Designing an antibody against the clock protein KaiB

The surface covered by the binder in this study is formed by several loops, the start of a helix and a little of a strand, and it mixes charged and nonpolar side chains. It belongs to the circadian clock protein KaiB from an unclassified Mesorhizobium. The binder is an antibody Fv. Every structure and outcome here is a computed estimate, presumably reasonable but never measured.

Target sequence: MSHNNLSVLRATLRLYIAGDTPAARRALESRLKIQEFAGGIEIETVDILVHPEEAEKAGILATPTLSDESATPPRRLVGDISNIDQVLDYFGYYKKDGGHDHS

Starting design: VH: EVQLVESGGGLMRPGGSLKLSCAASGFNINDYSMSWVRQTPEKRLEWVAYISSFTDKTYYADTEKGRFTISRDNAKNTLYLQLSSLKIEDTAMYYCVRLWDDYEEKIYWGQGTSVTVSS VL: DIKMTQSPSSMYASLGERVTFTCKASQDIDDDLSWFQQRPGKSPKTLIYRADILEDGVPSRFSGSGSGQDYSLTISSLEYEDMGVYFCLQHYTIPLTFGGGTKLELK

This is the structural model for those sequences.
């Protein structure tokens, strides 16, 4: 298997939120940091109040939830995802060497 | 100073319509997420409607979906709740509530306006 | 929907007594909890936000604590003006939901 296939097949995570509240905004800010620090991670956001069928199909019981739907069984973090190092470690991603200021 | 003054409440028959207003002062209404919350005669607090300052999206309690509309007029610095198809169980004190912006999560309550629905 | 359960529903207490009310959420709400006081015939007034931050102008005898699903409001030394009903609110997710309230009466 070539390494090019692995580098092109970025992991797809889903972030489930419910509405447009400060908690949802905190989760979205964490999403941006996760994508920035891991490089190449794609996180799709699903608002379950707009798309309740997506939450039901995936069995989402609480929000926010960050989920790797490609895993069997799916791997999920429920609630606070602001500790970026723990999130990356849980999903098995490497943090890029040297942080950067992106604020 | 922050003030929220509701008006437009009254006595209504079932099936009627009513528009509540909330005049805001001391802040720009467009900068804050806003809500309507009601207190029933049994003193229970029930969320009714929410409008986001981040996206202008509106959200409604399931029991009120399709009957009530939250809106705001930024030029008049005023929040509205349009009540339609009123039921006896809509009888409550209706409060205008300022929620949050990008920096503050302090919740501020208005004085309330009374809605009574009876035959 | 997140259910908020307040206890007790009512209590009697004496001036100077320390009182504590509790609020339990049906799931973790990440400190997105506010406490309100409603005096008889008045609109609610915010006491505490973000679980433990005292609102400006609220006496220091009020304090909030807790995390996750379990939250408390404490009045360290009860005063006559503290009579009323106390509510919690979670705003972690929509729909916003309130506790049923705790009525505080002086002996």
């Amino acid at each position: 298997m070539s390494h090019n296939n692995l580098s092109v097949l970025r992991a797809t995570l889903r972030l489930y939120i419910a509405g447009d509240t400060p908690a949802a905004r905190r989760a979205l800010e964490s999403r941006l940091k996760i994508q920035e620090f891991a490089g190449g991670i794609e996180i799709e956001t699903v608002d379950i109040l707009v798309h309740p069928e997506e939450a039901e199909k995936a069995g989402i019981l609480a929000t926010p939830t960050l989920s790797d739907e490609s895993a069997t069984p799916p791997r999920r973090l429920v609630g606070d995802i602001s500790n970026i190092d723990q999130v990356l470690d849980y999903f098995g991603y490497y943090k890029k060497d040297g942080g950067h200021d992106h604020s | 100073e922050v003030q929220l003054v509701e008006s437009g409440g009254g006595l209504m028959r079932p099936g009627g319509s009513l528009k509540l207003s909330c005049a805001a002062s001391g802040f720009n209404i467009n900068d804050y997420s806003m809500s309507w919350v009601r207190q029933t005669p049994e003193k229970r607090l029930e969320w009714v409607a929410y409008i986001s300052s981040f996206t202008d999206k509106t959200y409604y309690a399931d029991t009120e979906k399709g009957r009530f509309t939250i809106s705001r007029d930024n030029a008049k610095n005023t929040l509205y709740l349009q009540l339609s198809s009123l039921k006896i169980e809509d009888t409550a004190m209706y409060y205008c509530v300022r929620l949050w912006d990008d920096y503050e999560e302090k919740i501020y309550w208005g004085q309330g306006t009374s809605v009574t629905v009876s035959s | 929907d997140i259910k908020m359960t307040q206890s007790p529903s009512s209590m009697y207490a004496s001036l100077g007594e320390r009182v504590t009310f509790t609020c339990k959420a049906s799931q973790d709400i990440d400190d997105d909890l506010s406490w309100f006081q409603q005096r008889p015939g008045k609109s609610p007034k915010t006491l505490i936000y973000r679980a433990d931050i005292l609102e400006d102008g609220v006496p220091s005898r009020f304090s909030g604590s807790g995390s996750g699903q379990d939250y408390s409001l404490t009045i360290s030394s009860l005063e006559y003006e503290d009579m009323g009903v106390y509510f919690c609110l979670q705003h972690y997710t929509i729909p916003l939901t309130f506790g049923g309230g705790t009525k505080l009466e002086l002996k």

Numbering runs sequentially along each chain. Binder residues are marked VH or VL, and unmarked residues belong to KaiB. Each variant is built on and compared with the reference, the best design so far, which at first is the starting design.

What happens with VH p.Tyr59Phe/p.Glu105Ile, in CDR-H2 and CDR-H3? The starting design cannot be placed reliably on KaiB, so neither old residue has known partners.

Result: The calculation disfavors the pair. The placement stays uncertain, leaving no contacts to explain the loss.

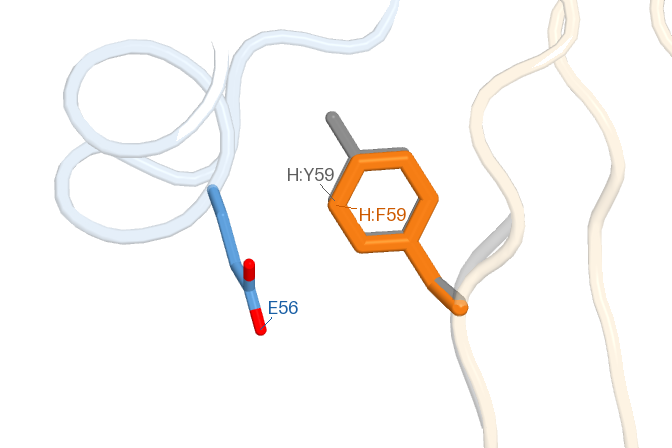
VH p.Tyr59Phe near KaiB Glu56, with the old binder laid onto the new pose; in close-ups the old side chain is gray, the new one orange and target residues blue. The close-ups each come from a single predicted structure, whose polar contacts are dashed; a bond that most other predictions lack is treated as absent in the text.

What does VH p.Phe54Gly do? It removes an aromatic ring from CDR-H2, again at a position with no established contacts.

Result: This variant is disfavored. It has no dependable pose either, so the cause is unclear.

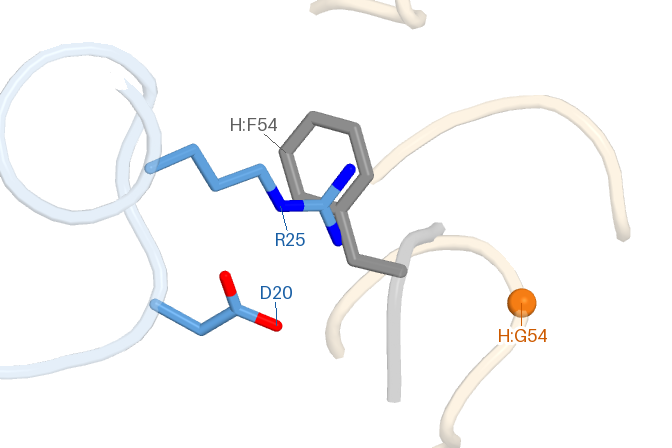
VH p.Phe54Gly with KaiB Asp20 and Arg25.

How does VL p.Ile94Leu fare in CDR-L3? The isoleucine has no known partners, and the swap moves a branch one carbon farther from the backbone.

Result: The calculation favors it, and it becomes the reference. A credible pose emerges, in which VL Leu94 makes a backbone-to-backbone hydrogen bond with Ala18 and rests against Gly19, Thr21 and Leu49. Leucine's shape may let CDR-L3 settle closer to these loops.

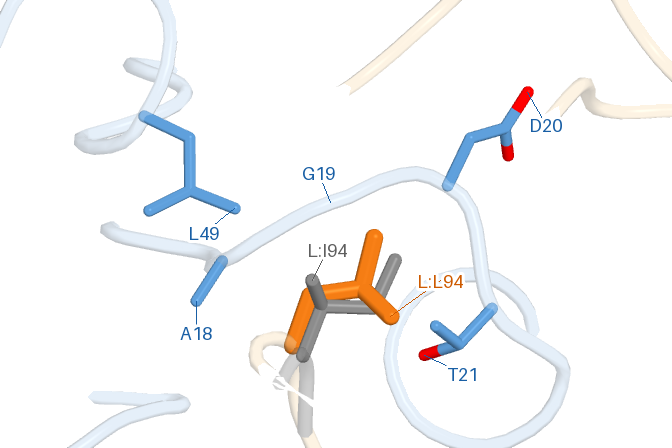
VL p.Ile94Leu with KaiB Ala18, Gly19, Asp20, Thr21 and Leu49.

What about VL p.Leu94Gly? It deletes the side chain lying against Gly19, Thr21 and Leu49, on the residue whose backbone bonds to Ala18.

Result: Glycine is disfavored, and the pose becomes uncertain again. With isoleucine also trailing leucine, the position seems to need both nonpolar bulk and a particular shape.

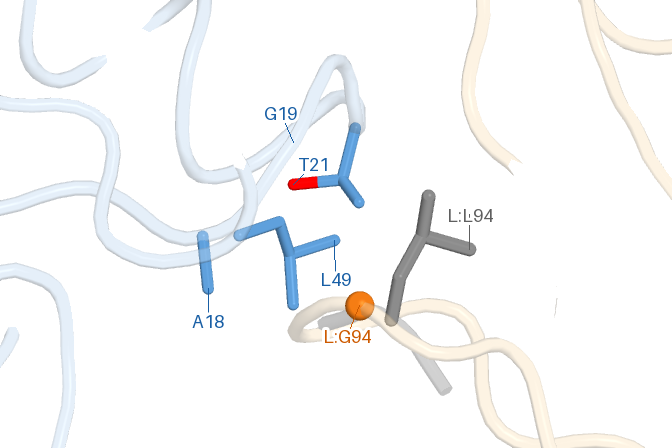
VL p.Leu94Gly with KaiB Ala18, Gly19, Thr21 and Leu49.

What comes of combining VH p.Glu105Asp with VL p.His91Tyr? The CDR-H3 glutamate touches Pro22, while the CDR-L3 histidine has no consistent partner.

Result: The pair is favored by the calculation, and both swaps are kept. VH Asp105 stays against Pro22 and VL Tyr91 joins it, plausibly because aromatic rings sit well on proline. VH Tyr50 shifts its hydrogen bond from the backbone of Asp20 to the side chain, while it and VH Ser52 lose their packing there. VH Asp101 gains a backbone hydrogen bond to Arg25, and VL Asp30 comes near the like-charged Asp80. Neither swap can be credited alone.

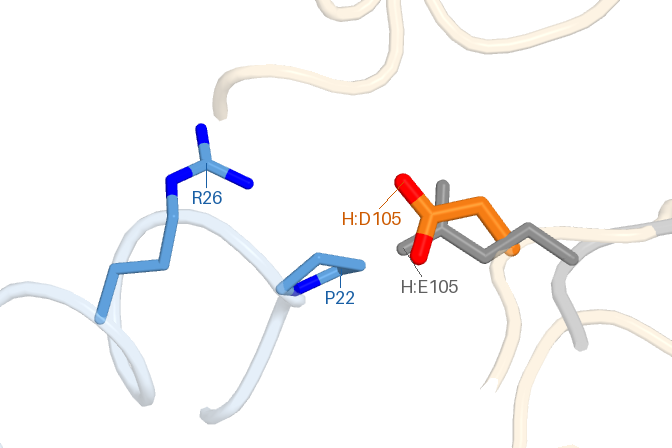
VH p.Glu105Asp with KaiB Pro22 and Arg26.

How does the design respond to VH p.Lys57Ser with VL p.Asp30Tyr? The CDR-H2 lysine only grazes Asp47 and Val50. The CDR-L1 aspartate forms a salt bridge with Arg26 but also sits near Asp80.

Result: The calculation favors this variant, making it the reference. VH Ser57 just brushes Val50, VL Tyr30 lies on Gly79 and Asp80, and VH Tyr50 regains its bond to the Asp20 backbone. Replacing a repulsion with ring packing may outweigh the lost salt bridge, though the serine could also contribute.

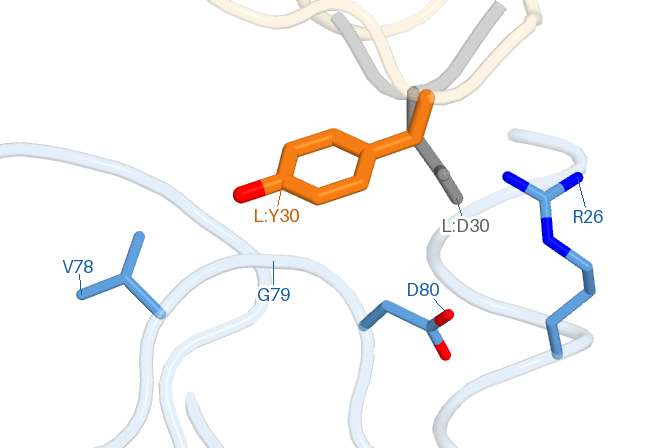
VL p.Asp30Tyr with KaiB Arg26, Val78, Gly79 and Asp80.

What is the effect of VL p.Leu96Phe? This CDR-L3 leucine makes no lasting contact with KaiB.

Result: Phenylalanine is favored and carried forward. It reaches Thr21, and VH Ser57 now rests on Leu49. The larger side chain probably fills space that leucine leaves open.

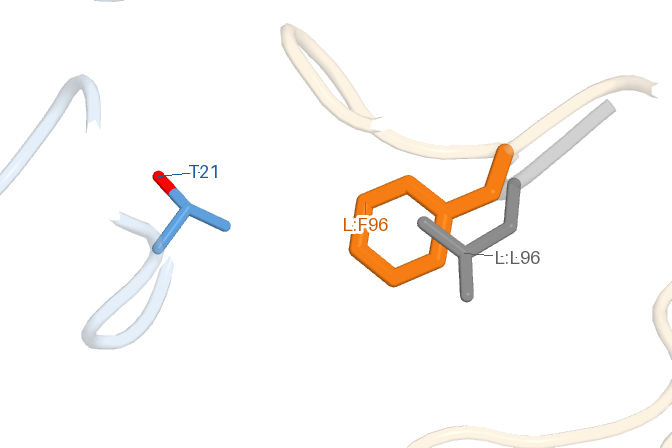
VL p.Leu96Phe with KaiB Thr21.

What does a charge reversal, VL p.Asp31Lys, do in CDR-L1? The aspartate has no steady partner on the target.

Result: The calculation is indifferent, and the reference stands. Lysine finds no partner either, which likely explains why the charge matters so little.

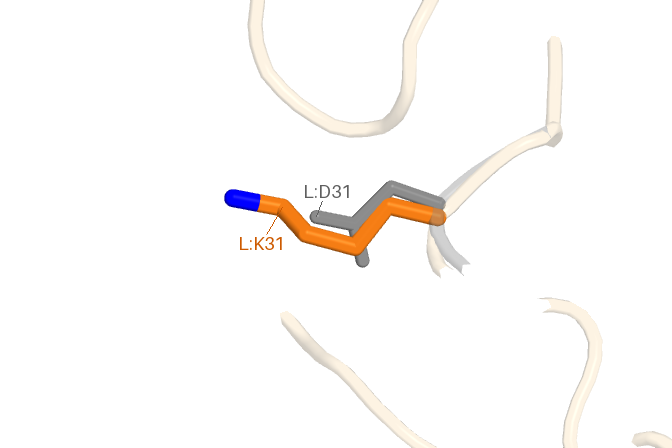
VL p.Asp31Lys, with no KaiB residue close enough to be drawn.

And VH p.Tyr59Val, which shrinks a side chain that leans on Leu49?

Result: The two designs come out about level, so tyrosine stays. Valine still meets Leu49, although VH Tyr50 loses touch with it. This contact apparently does not need a ring.

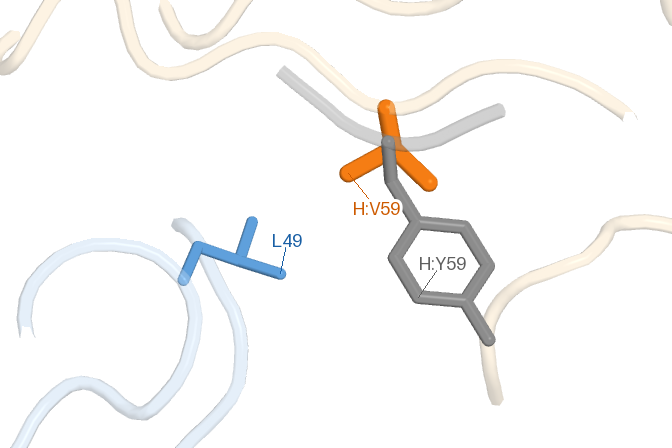
VH p.Tyr59Val with KaiB Leu49.

What follows from VH p.Ser57Val together with VL p.Asp32Tyr? The serine contacts Leu49, and the CDR-L1 aspartate forms a salt bridge with Arg26.

Result: The calculation strongly disfavors the combination. VH Val57 touches Leu49 and Val50, VL Tyr32 lies against Pro22 and Ala23, and VL Tyr92 gains a hydrogen bond to the Thr63 backbone. The salt bridge is gone, a likely cause, although this variant cannot separate the swaps.

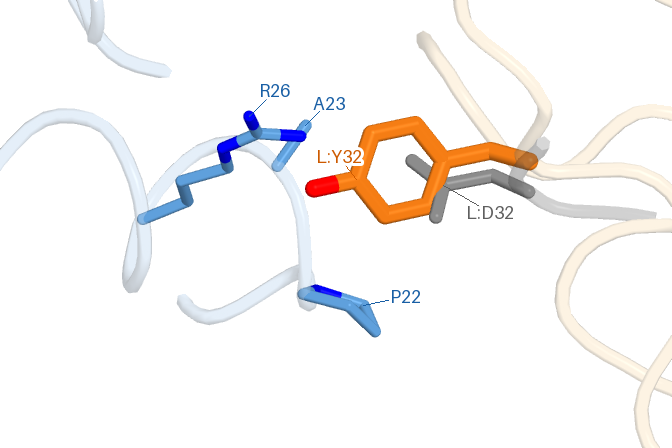
VL p.Asp32Tyr with KaiB Pro22, Ala23 and Arg26.

How does VH p.Ser53His with VL p.Tyr30Ile compare? The CDR-H2 serine hydrogen-bonds to Asp20 through both backbone and side chain, and the tyrosine covers Gly79 and Asp80.

Result: This pair is disfavored. VH His53 presses against Asp20 and keeps a side-chain bond but loses the backbone one, while VH Ser52 picks up a bond to Asp20. VL Ile30 reaches only Asp80. Crowding around Asp20, the loss of a flat ring over Gly79, or both could be responsible.

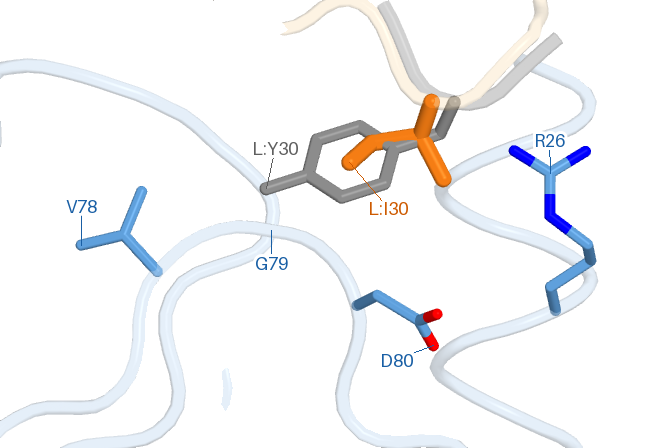
VL p.Tyr30Ile with KaiB Arg26, Val78, Gly79 and Asp80.

What happens with VH p.Ser57Thr/p.Tyr59Glu, where both old residues touch Leu49?

Result: The calculation shows no clear preference, and neither swap is kept. Both new residues still contact Leu49, suggesting that this edge of the interface accepts varied side chains.

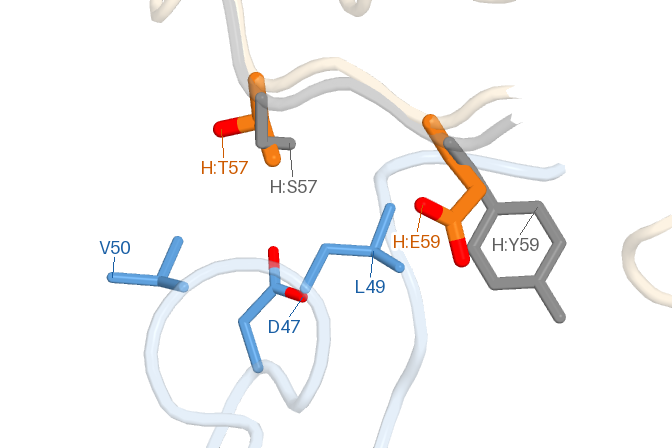
VH p.Ser57Thr/p.Tyr59Glu with KaiB Asp47, Leu49 and Val50.

What does VH p.Ser33Ala/p.Tyr50Lys bring? The CDR-H1 serine hydrogen-bonds to Asp20. The CDR-H2 tyrosine bonds to both the side chain and backbone of Asp20 and touches Leu49.

Result: The variant is heavily disfavored. VH Lys50 forms a salt bridge with Asp20 and keeps the backbone bond, and VH Ser52 and VL Tyr92 gain bonds to Asp20 and the Thr63 backbone, respectively. However, VH Ala33 hardly reaches Asp20, VH Ser53 loses its bonds there, and VH positions 50 and 57 part from Leu49. An opposite charge seems a poor substitute for a well-placed set of hydroxyls, though the blame cannot be divided between the swaps.

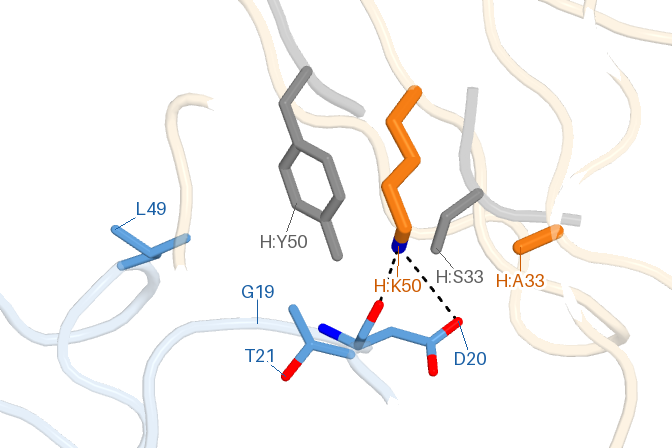
VH p.Ser33Ala/p.Tyr50Lys with KaiB Gly19, Asp20, Thr21 and Leu49.

What about VH p.Asp105Met? In the current reference, this aspartate touches Pro22 and forms a salt bridge with Arg25.

Result: The calculation disfavors methionine. It keeps the Pro22 contact but cannot make the salt bridge. VH Ser33 gains a bond to Arg25, VH Ser52 replaces VH Ser53 at Asp20, and VH Tyr50 leaves Leu49. The acid probably both pairs with Arg25 and steadies the neighboring contacts.

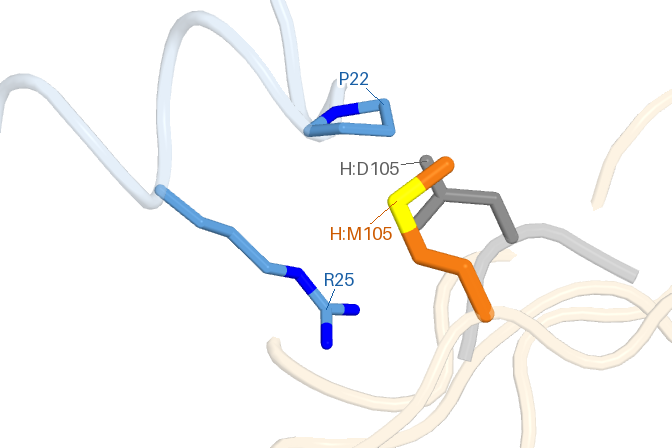
VH p.Asp105Met with KaiB Pro22 and Arg25.

How does VH p.Thr58Gln fare, at a CDR-H2 position that only skims Leu49?

Result: It is neither favored nor disfavored, and threonine remains. Glutamine makes the same marginal contact, so the position likely contributes little.

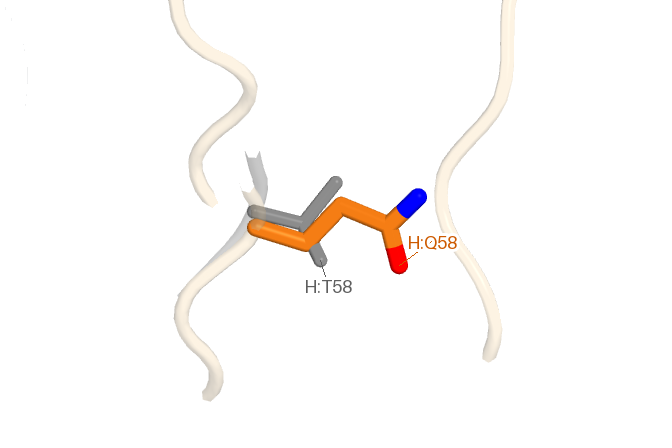
VH p.Thr58Gln, with no KaiB residue close enough to be drawn.

What does VL p.Asp32Trp do on its own, replacing the aspartate paired with Arg26?

Result: It is strongly disfavored by the calculation. Tryptophan lies on Pro22 and Ala23, as tyrosine did, and the salt bridge again disappears. VH Ser33 and VH Tyr50 lose hydrogen bonds to Asp20, and the latter also leaves Leu49. New contacts from VH Ser52 to Asp20, VH Phe54 to Arg25 and VH Tyr59 to Gly19 do not compensate. This single swap is enough for a large loss, probably through both the missing charge and the added bulk.

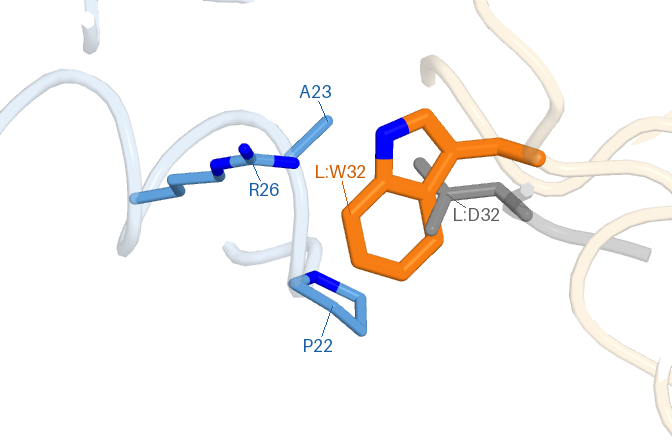
VL p.Asp32Trp with KaiB Pro22, Ala23 and Arg26.

The best design overall carries VH p.Lys57Ser/p.Glu105Asp and VL p.Asp30Tyr/p.His91Tyr/p.Ile94Leu/p.Leu96Phe. The calculation favors it far above the start, with moderate confidence in its interface.

Final design: VH: EVQLVESGGGLMRPGGSLKLSCAASGFNINDYSMSWVRQTPEKRLEWVAYISSFTDSTYYADTEKGRFTISRDNAKNTLYLQLSSLKIEDTAMYYCVRLWDDYEDKIYWGQGTSVTVSS VL: DIKMTQSPSSMYASLGERVTFTCKASQDIYDDLSWFQQRPGKSPKTLIYRADILEDGVPSRFSGSGSGQDYSLTISSLEYEDMGVYFCLQYYTLPFTFGGGTKLELK

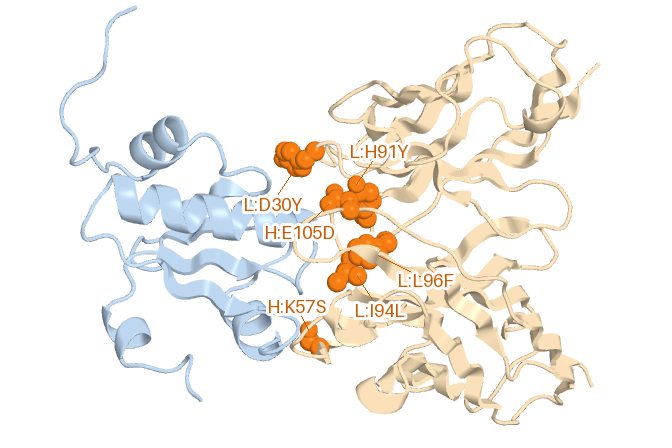
The final complex, with KaiB pale blue, the binder pale orange and side chains that differ from the start as orange spheres.

What does this target want from a binder? The predictions favor hydroxyl groups around Asp20, supplied by VH Ser33, Tyr50 and Ser53, and short acids facing the arginines: VL Asp32 at Arg26 and VH Asp105 at Arg25. They also favor leucine at VL 94 against Leu49, and aromatic rings at VL 96 on Thr21, VL 91 on Pro22 and VL 30 over Gly79 and Asp80, though the tyrosines were never tested alone. VH Trp100, never varied, bonds to the Asp20 backbone and spans Thr21, Pro22 and Arg25.

VL 31, VH 58 and, in the settled pose, VH 57 and 59 appear tolerant. The predictions argue against glycine or isoleucine at VL 94, against disturbing the hydroxyls around Asp20, and against trading the acids at VH 105 and especially VL 32 for bulky uncharged side chains, even when these add contacts.